# Reviewing an antibody Fv against Naegleria enhancer of rudimentary homolog

Target, enhancer of rudimentary homolog from Naegleria: MSKGHSILLVQFEKSAQSRTYFDYESVSEMADGVCKLFERSLKKINSSKSKVQYSVADLHDWIDRLTDITCLTFKDAAYIPHDRDWIKKTVYNHLKKTVEKANKSNNNNN

Starting Fv: VH: EVQLQQSGAELVRPGASVKLSCTASGFTYTDYYMHWVKQRPEQGLEWIGRIELSTGLIEYDPSFQGKATITADTSSNTAYLELSSLTSEDTAVYYCTRGIRQRPAVMRYWGQGTSVTVSS VL: DIQMTQSPASLSASVGETVTITCRASGNFFTTLAWYQQKQGKSPQLLVYNYDILADGVPSRFSGSGSGTQYSLKINSLQPEDFGSYYCQHKAIGSPITFGGGTKLEVK

Predicted structure:
């Protein structure tokens, strides 16, 4: 397994049948994947809108509503487990970096 | 027992600032959001904003942007609401409130309220 | 932008009557619907969350219901301690938390 390979374990509902996993090549891809899972859930709720704007707080509220969520990251021949709060912080930092890159790119193009 | 104790009543002049406090006891302070709610005399409830204690993420109602500043000190289990450039429209009772596990927007625990009177 | 319209603004009723208070959303893209009671001179208290779940310690004469854009709080067999103000609370994605305008429940 490559360094930073991540396994996201999610239980969406109270039923154990809602348990699943996703794997990603990096922590950054995992963070993006969490955002995409949330965005997919928004589209199910409001299929009449093509896009829905949301805040980081909306995303964190959604993560808190999940029955369970855990991330395993590969480091030094082992998977290190991370809890819900780590995932929230990781996604927050990922979104901050994405906004910062976009702002710097816009400034350079001016 | 979970309790939110708010600071005492304030009588202030227009143009001044005031900083209100809310001290939590009976649970780990950092797990959830702390919200602030305004209620003007004989009027309804207005949500001001909240702080996520574990990340420091803050969200404001747009009408309070620039008026309110929310902070917290986790070492003292205290959240703060600062109100600036006070006018008569800021005369109100201000509540701190906190949610239920897995329902962070639901306000289960309420402080007793702090009365702020802006008088010339 | 999701708006909440709470009705009625005021309501007079006698002890023993059954009353219903309604909140209507301008859309259905919400994550939270809750009801609060505020007695004169007191802090608000949570009654119902997730639109139909009673908070701990709330008497069973209170019930929440609703679907889509319309939600209700029902109080069966009013007691003297039930008079006061009632607020619904709503959270929609991309919008701030909002309260309904309130309903003042007064003794007839």
């Amino acid at each position: 397994m490559s360094k930073g390979h991540s396994i996201l374990l999610v239980q969406f509902e109270k039923s154990a049948q809602s348990r699943t996993y996703f794997d990603y090549e990096s922590v950054s891809e995992m963070a993006d994947g969490v955002c995409k899972l949330f965005e997919r859930s928004l589209k199910k709720i409001n299929s009449s809108k093509s896009k829905v704007q949301y805040s980081v707080a909306d995303l964190h509220d959604w993560i808190d509503r999940l029955t369970d969520i855990t991330c395993l990251t590969f480091k030094d021949a082992a998977y290190i487990p991370h809890d819900r709060d780590w995932i929230k912080k990781t996604v927050y930092n990922h979104l901050k970096k994405t906004v910062e890159k976009a702002n710097k790119s816009n400034n350079n193009n001016n | 027992e979970v309790q939110l104790q708010q600071s005492g009543a304030e009588l202030v002049r227009p143009g001044a600032s005031v900083k209100l406090s809310c001290t939590a006891s009976g649970f780990t302070y950092t797990d959830y959001y702390m919200h602030w709610v305004k209620q003007r005399p004989e009027q309804g409830l207005e949500w001001i904003g909240r702080i996520e204690l574990s990340t420091g993420l803050i969200e404001y109602d747009p009408s309070f942007q620039g008026k309110a500043t929310i902070t917290a000190d986790t070492s003292s289990n205290t959240a703060y609401l600062e109100l600036s450039s006070l006018t008569s429209e800021d005369t109100a009772v201000y509540y701190c409130t906190r949610g239920i596990r897995q329902r962070p927007a639901v306000m289960r625990y309420w402080g007793q309220g702090t009365s702020v009177t802006v008088s010339s | 932008d999701i708006q909440m319209t709470q009705s009625p603004a005021s309501l007079s009723a006698s002890v023993g009557e059954t009353v219903t208070i309604t909140c209507r959303a301008s859309g259905n893209f919400f994550t939270t619907l809750a009801w609060y009671q505020q007695k004169q001179g007191k802090s608000p208290q949570l009654l119902v969350y997730n639109y139909d779940i009673l908070a701990d310690g709330v008497p069973s004469r209170f019930s929440g219901s609703g679907s889509g854009t319309q939600y209700s709080l029902k109080i069966n067999s009013l007691q003297p301690e039930d008079f006061g103000s009632y607020y619904c609370q709503h959270k929609a994605i991309g919008s701030p938390i909002t309260f309904g305008g309130g309903t003042k429940l007064e003794v007839k």

The site is mostly helical. It includes a hydrophobic patch (F38, L42, I45, V52, Y54), an acidic stretch (D58, D61, D64) beside H60 and R65, and a helix bearing R84, K88 and Y92. Binder residues carry a VH or VL label, and all others are the target's. Numbering is sequential along each chain.

All structures and binding effects here are computed, not measured. Each design mutates the parent sequence, the best so far.

## The CDR-H2 and CDR-H3 side

Design 1 combines VH E to L at position 52, VH S to E at position 54 and VL F to D at position 29. VH E52 bonds with H60 and K88, VH S54 grazes K89, and VL F29 covers L42, I45, N46 and V52. Modeling suggests much looser binding. No reliable pose emerges, plausibly because a salt bridge is removed and a charge faces hydrophobic residues.

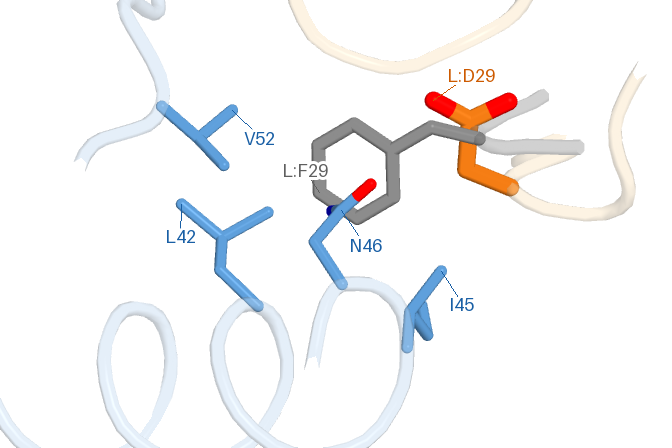
VL F to D at position 29 (old side chain gray, new orange) beside target L42, I45, N46 and V52 (blue). The close-ups each come from a single predicted structure, whose polar contacts are dashed; the text counts only contacts that most of the models share.

Design 2 changes VH R to E at position 103, where arginine has no stable partner. The predicted interaction strengthens, and the mutation is kept. Glutamate also lacks a partner, but VH E52, VH S54 and VH E59 gain contacts with K88, D85 and A57, respectively. The benefit may be indirect or electrostatic.

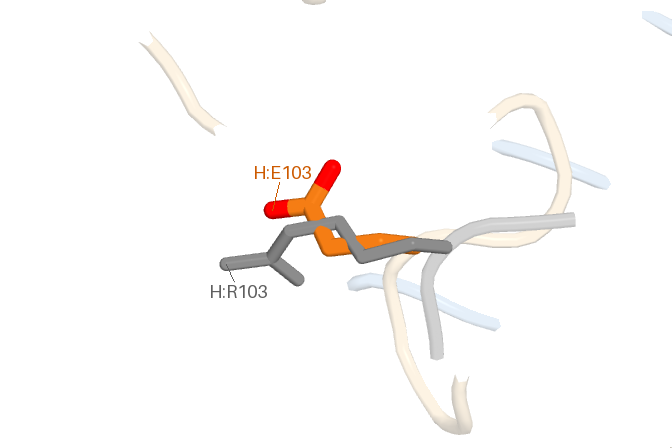
VH R to E at position 103, with no target residue near enough to draw.

## CDR-H1 and the light-chain rim

Design 3 makes VH Y to W at position 33, VL F to Q at position 30 and VL T to Y at position 32. Only the tyrosine being replaced has steady contacts, hydrogen-bonding to D61 and D64. The set is predicted to favor complex formation and carries forward. VH W33 keeps the D61 bond and meets A57, VL Q30 reaches I45, and VL Y32 lies against R65. The added packing probably helps, though no mutation is isolated.

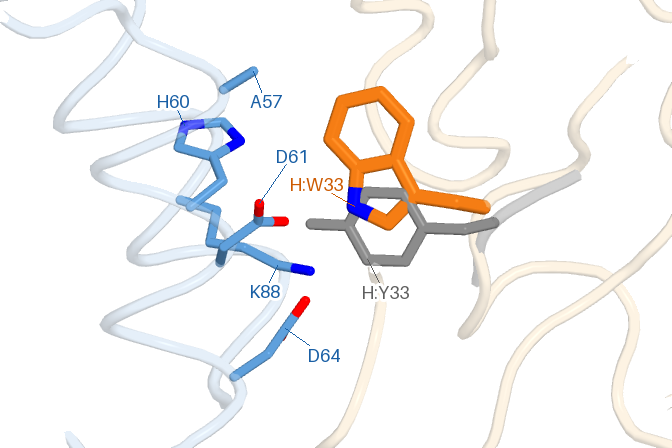
VH Y to W at position 33, with target A57, H60, D61, D64 and K88.

Design 4 pairs VH R to E at position 108, which lacks stable contacts, with VL F to L at position 29, whose ring now rests on N46 and K49. The pair is a predicted gain for binding and is retained. Leucine keeps N46, glutamate finds no partner, and hydrogen bonds to D61 and D85 disappear elsewhere. The contacts do not explain the gain.

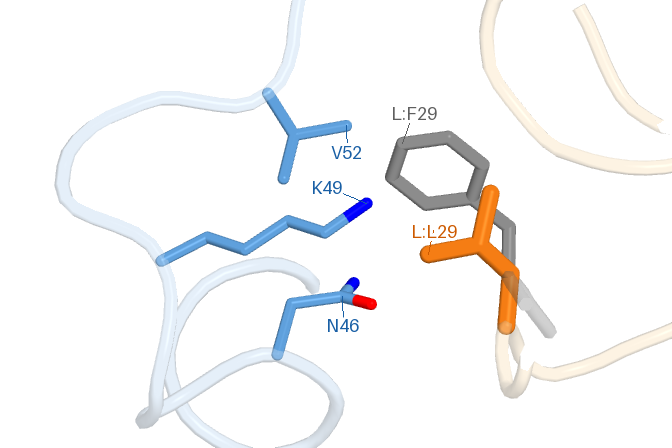
VL F to L at position 29, with target N46, K49 and V52.

## Hydrophobic surfaces and the D64 edge

Design 5 introduces VH L to V at position 57 and VL I to R at position 93. The leucine touches V56, A57, H60 and Y92, while the isoleucine sits among F38, L42, V52, Y54 and D58. The modeled complex is far weaker, with no dependable pose. Burying a charge is a likely cause, and valine's shorter reach may contribute.

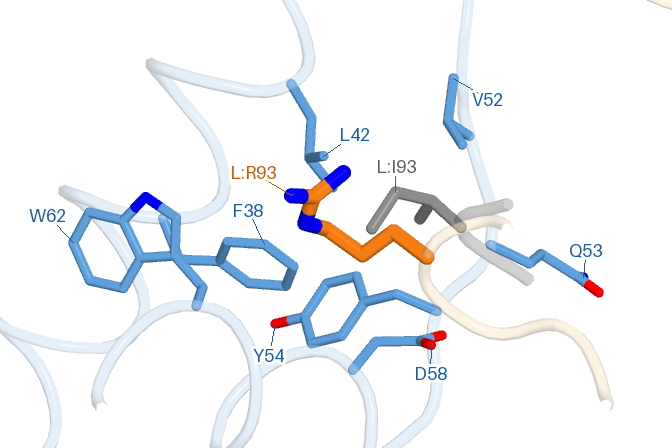
VL I to R at position 93, overlaid on the earlier pose, with target F38, L42, V52, Q53, Y54, D58 and W62.

Design 6 makes VH Q to R at position 102 and VH P to G at position 104. The glutamine skims D64 through T67 and R84, and the proline rests on D61 and D64. The modeled complex suggests tighter binding, making this the parent sequence. VH R102 lies against D64 and the like-charged R84, VH G104 grazes D61, and VL L29 gains V52. Glycine's flexibility may let arginine settle beside acidic D64.

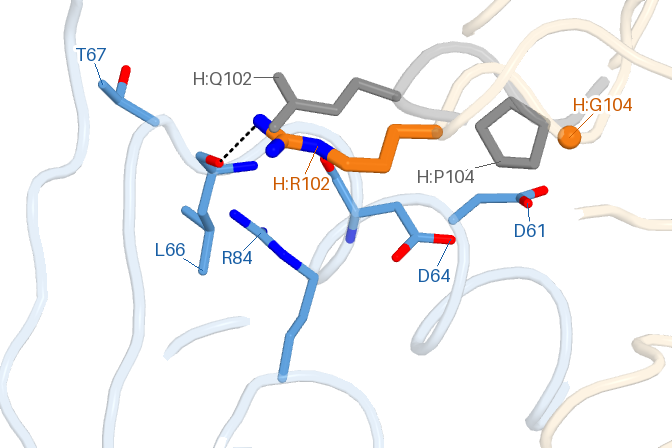
VH Q to R at position 102 and P to G at position 104, with target D61, D64, L66, T67 and R84.

## Around R65 and D58

Design 7 combines VL L to A at position 29, which touches V52, with VL N to F at position 50, which hydrogen-bonds to R65. The predicted interaction weakens greatly. Neither replacement holds a contact, and VL T31 loses its backbone bond to R65. Alanine may be too small, or phenylalanine poorly accommodated.

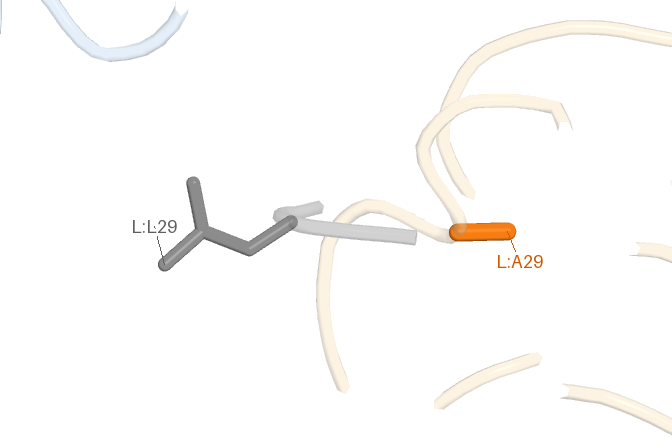
VL L to A at position 29, with the old binder overlaid on the new pose and no target residue near enough to draw.

Design 8 makes VH S to N at position 54, VH L to R at position 57 and VL Y to R at position 32. The serine brushes D85, K88 and K89, the leucine covers V56, A57, H60 and Y92, and the tyrosine meets R65. Modeling strongly disfavors this complex and yields no trustworthy pose. The arginines plausibly suit neither the nonpolar surface nor positive R65.

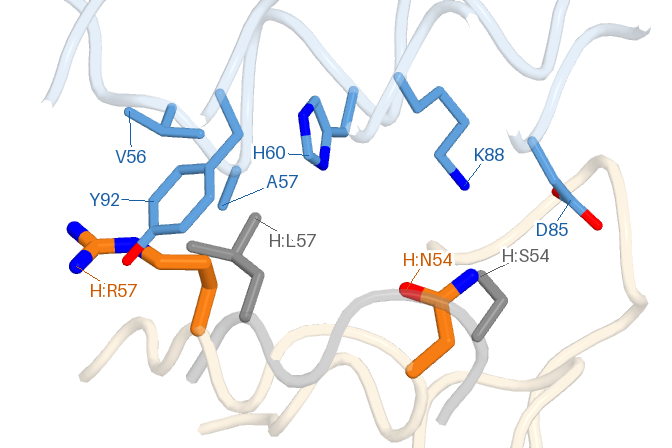
VH L to R at position 57 and S to N at position 54, with target V56, A57, H60, D85, K88 and Y92.

Design 9 pairs VH G to L at position 104, which skims D61, with VL K to V at position 91, which salt-bridges D58. This is a large predicted loss for binding. The pose is uncertain, but a missing charge pair or crowding by leucine could be responsible.

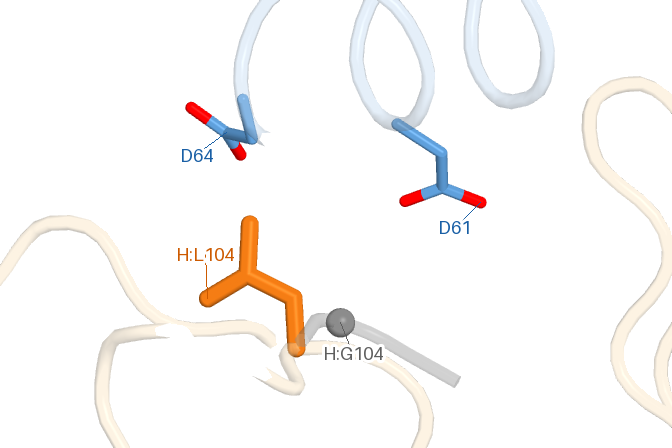
VH G to L at position 104, overlaid on the earlier pose, with target D61 and D64.

## The A57, H60 and K88 face

Design 10 introduces VH E to Y at position 52, the partner of H60 and K88, and VL G to T at position 94, whose backbone bonds to D58. The computed complex is much weaker. Tyrosine touches H60 and hydrogen-bonds to K88, while threonine meets L42 and Y54. These contacts probably cannot replace the lost salt bridge and backbone bond.

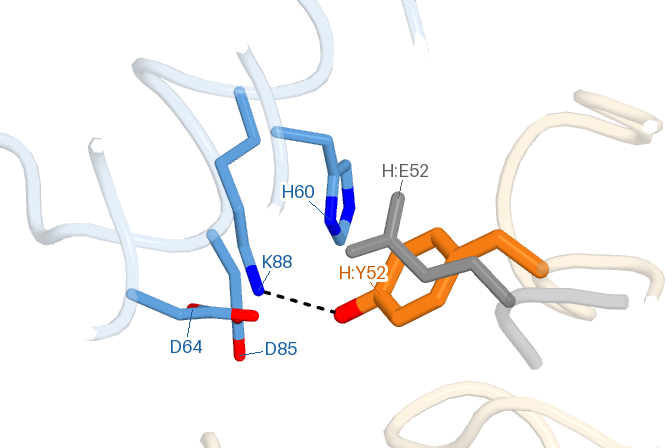
VH E to Y at position 52, with target H60, D64, D85 and K88.

Design 11 changes only VH E to Y at position 59, where glutamate touches A57 near the like-charged D58. The model suggests far looser binding. Tyrosine adds a hydrogen bond to the A57 backbone, but packing is lost between VH E52 and K88, VH L57 and H60, and VL L29 and V52. The ring may shift the interface.

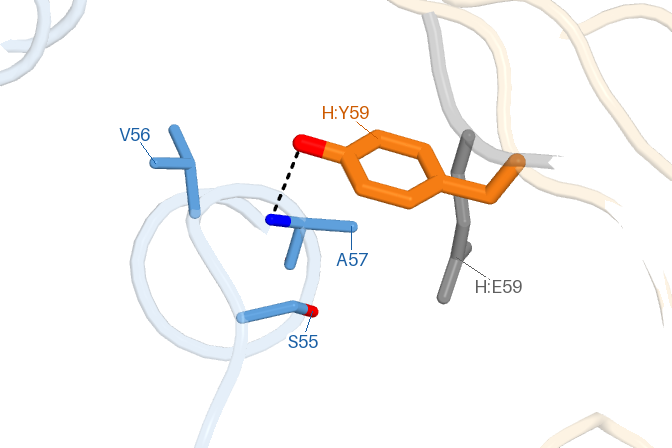
VH E to Y at position 59, with target S55, V56 and A57.

Design 12 makes VH L to W at position 57, facing V56, A57, H60 and Y92, and VH R to K at position 102, against D64 and R84. The predicted interaction weakens sharply. Tryptophan misses H60, and lysine loses the packing while remaining near positive R84. Shape seems to matter beyond hydrophobicity or charge.

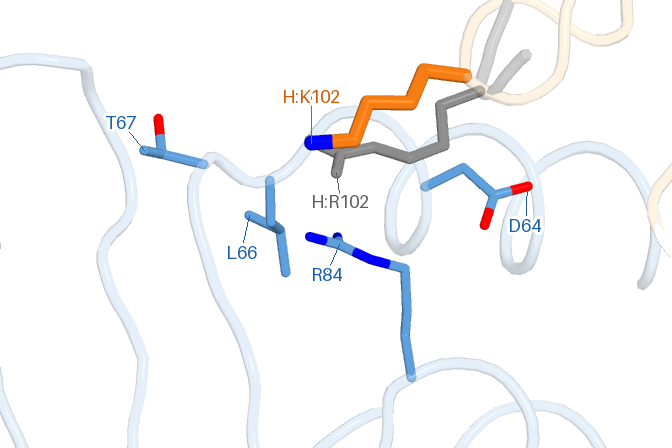
VH R to K at position 102, with target D64, L66, T67 and R84.

Design 13 combines VH T to W at position 55, VL Y to R at position 32 and VL G to M at position 94. The old residues contact K89, R65 and D58, respectively. Complex formation is predicted to be strongly disfavored. Tryptophan spreads over H60, K88, K89 and Y92, and methionine adds Q53 and Y54 while keeping the D58 bond. However, VH E52 loses H60 and VL R32 crowds R65 with like charge, either of which could outweigh the packing.

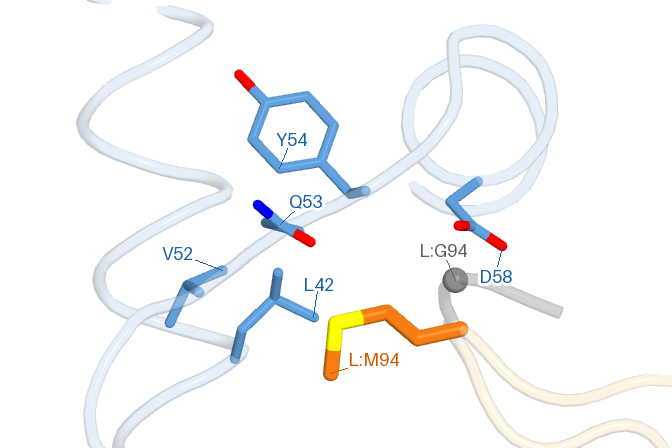
VL G to M at position 94, with target L42, V52, Q53, Y54 and D58.

## Light-chain loops and D61

Design 14 makes VL L to F at position 29, beside V52, and VL Y to T at position 32, against R65. The pair is roughly binding-neutral in the model, so the parent sequence stays. Phenylalanine adds L42, I45 and N46, while threonine only grazes R65. The effects may cancel, or both may be small.

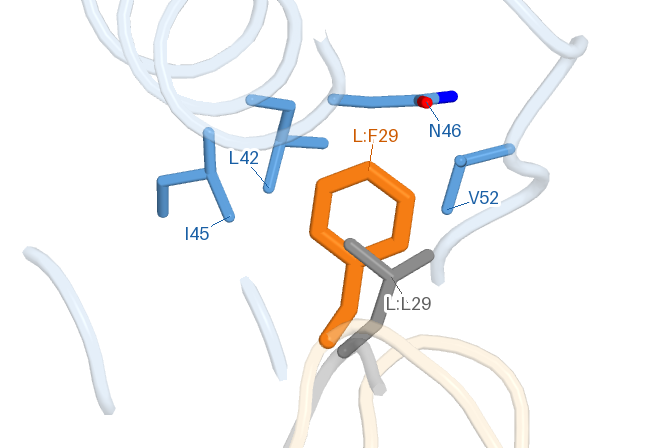
VL L to F at position 29, with target L42, I45, N46 and V52.

Design 15 isolates VL I to R at position 93, amid F38, L42, V52, Y54 and D58. The predicted complex is far weaker and lacks a reliable pose. This mutation alone is enough, probably because the hydrophobic patch cannot accommodate a long, charged side chain.

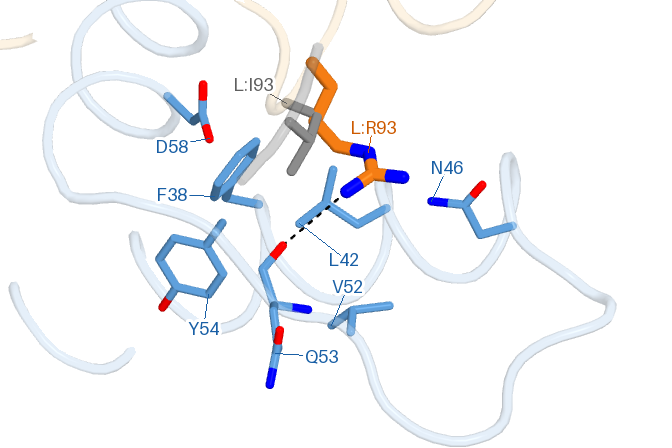
VL I to R at position 93, with target F38, L42, N46, V52, Q53, Y54 and D58.

Design 16 pairs VH R to E at position 50, which salt-bridges D61, with VL A to D at position 92, which brushes D58. Modeling suggests much looser binding. Glutamate merely skims A57, and aspartate has no stable partner. The acidic stretch likely repels the added negative charges.

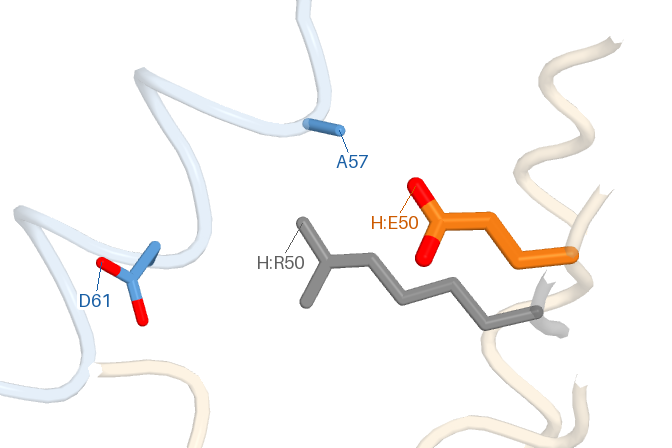
VH R to E at position 50, with target A57 and D61.

Design 17 makes VL T to P at position 31, whose backbone bonds to R65, and VL Y to T at position 32, whose ring lies against it. The predicted interaction is about preserved, and the parent sequence stays. Proline holds no contact, threonine grazes R65, and VL N50 loses its R65 bond. These contacts appear dispensable, although VL Q30 gaining I45 may compensate.

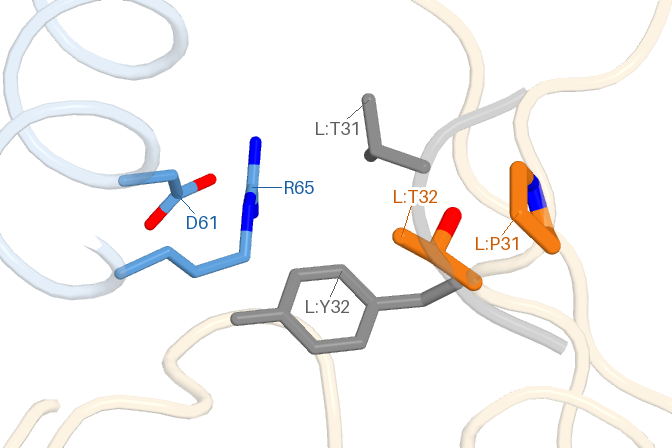
VL Y to T at position 32 and T to P at position 31, with target D61 and R65.

## The whole interface

Design 6, which includes the mutations of designs 2, 3 and 4, is the best overall and is predicted to bind far better than the start: VH: EVQLQQSGAELVRPGASVKLSCTASGFTYTDYWMHWVKQRPEQGLEWIGRIELSTGLIEYDPSFQGKATITADTSSNTAYLELSSLTSEDTAVYYCTRGIRREGAVMEYWGQGTSVTVSS VL: DIQMTQSPASLSASVGETVTITCRASGNLQTYLAWYQQKQGKSPQLLVYNYDILADGVPSRFSGSGSGTQYSLKINSLQPEDFGSYYCQHKAIGSPITFGGGTKLEVK

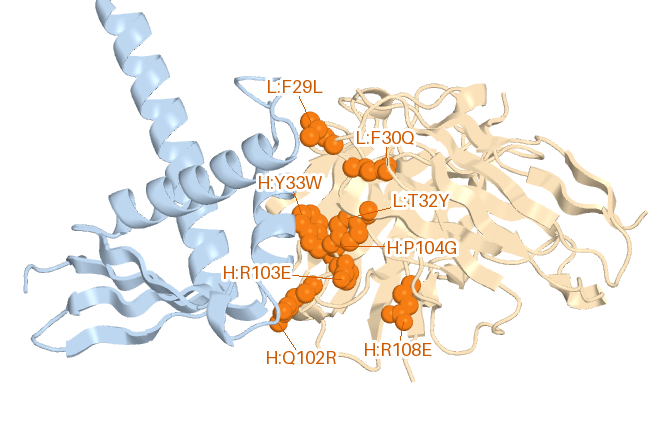
The final complex, with the target pale blue, the binder pale orange and side chains that differ from the start as orange spheres.

The predictions favor a hydrophobic side chain, VL I93, in the patch around F38 and Y54, and glutamate over tyrosine at VH position 59. They also prefer glutamate to arginine at VH position 103, which salt-bridges R65 in the final complex. Single mutations support each of these preferences.

With less certainty, combined mutations point to positive VH R50 and VL K91 opposite D61 and D58, acidic VH E52 at H60 and K88, and medium-sized, nonpolar VH L57 against V56 and Y92. They also favor VH W33, VH R102 with VH G104, and a small VL G94. The rim looks more tolerant, accepting leucine or phenylalanine at VL position 29 and some loss of R65 contacts.

The predictions argue against charges on hydrophobic surfaces, added acids facing D58 and D61, arginine beside R65, and bulky side chains that gain contacts by displacing their neighbors.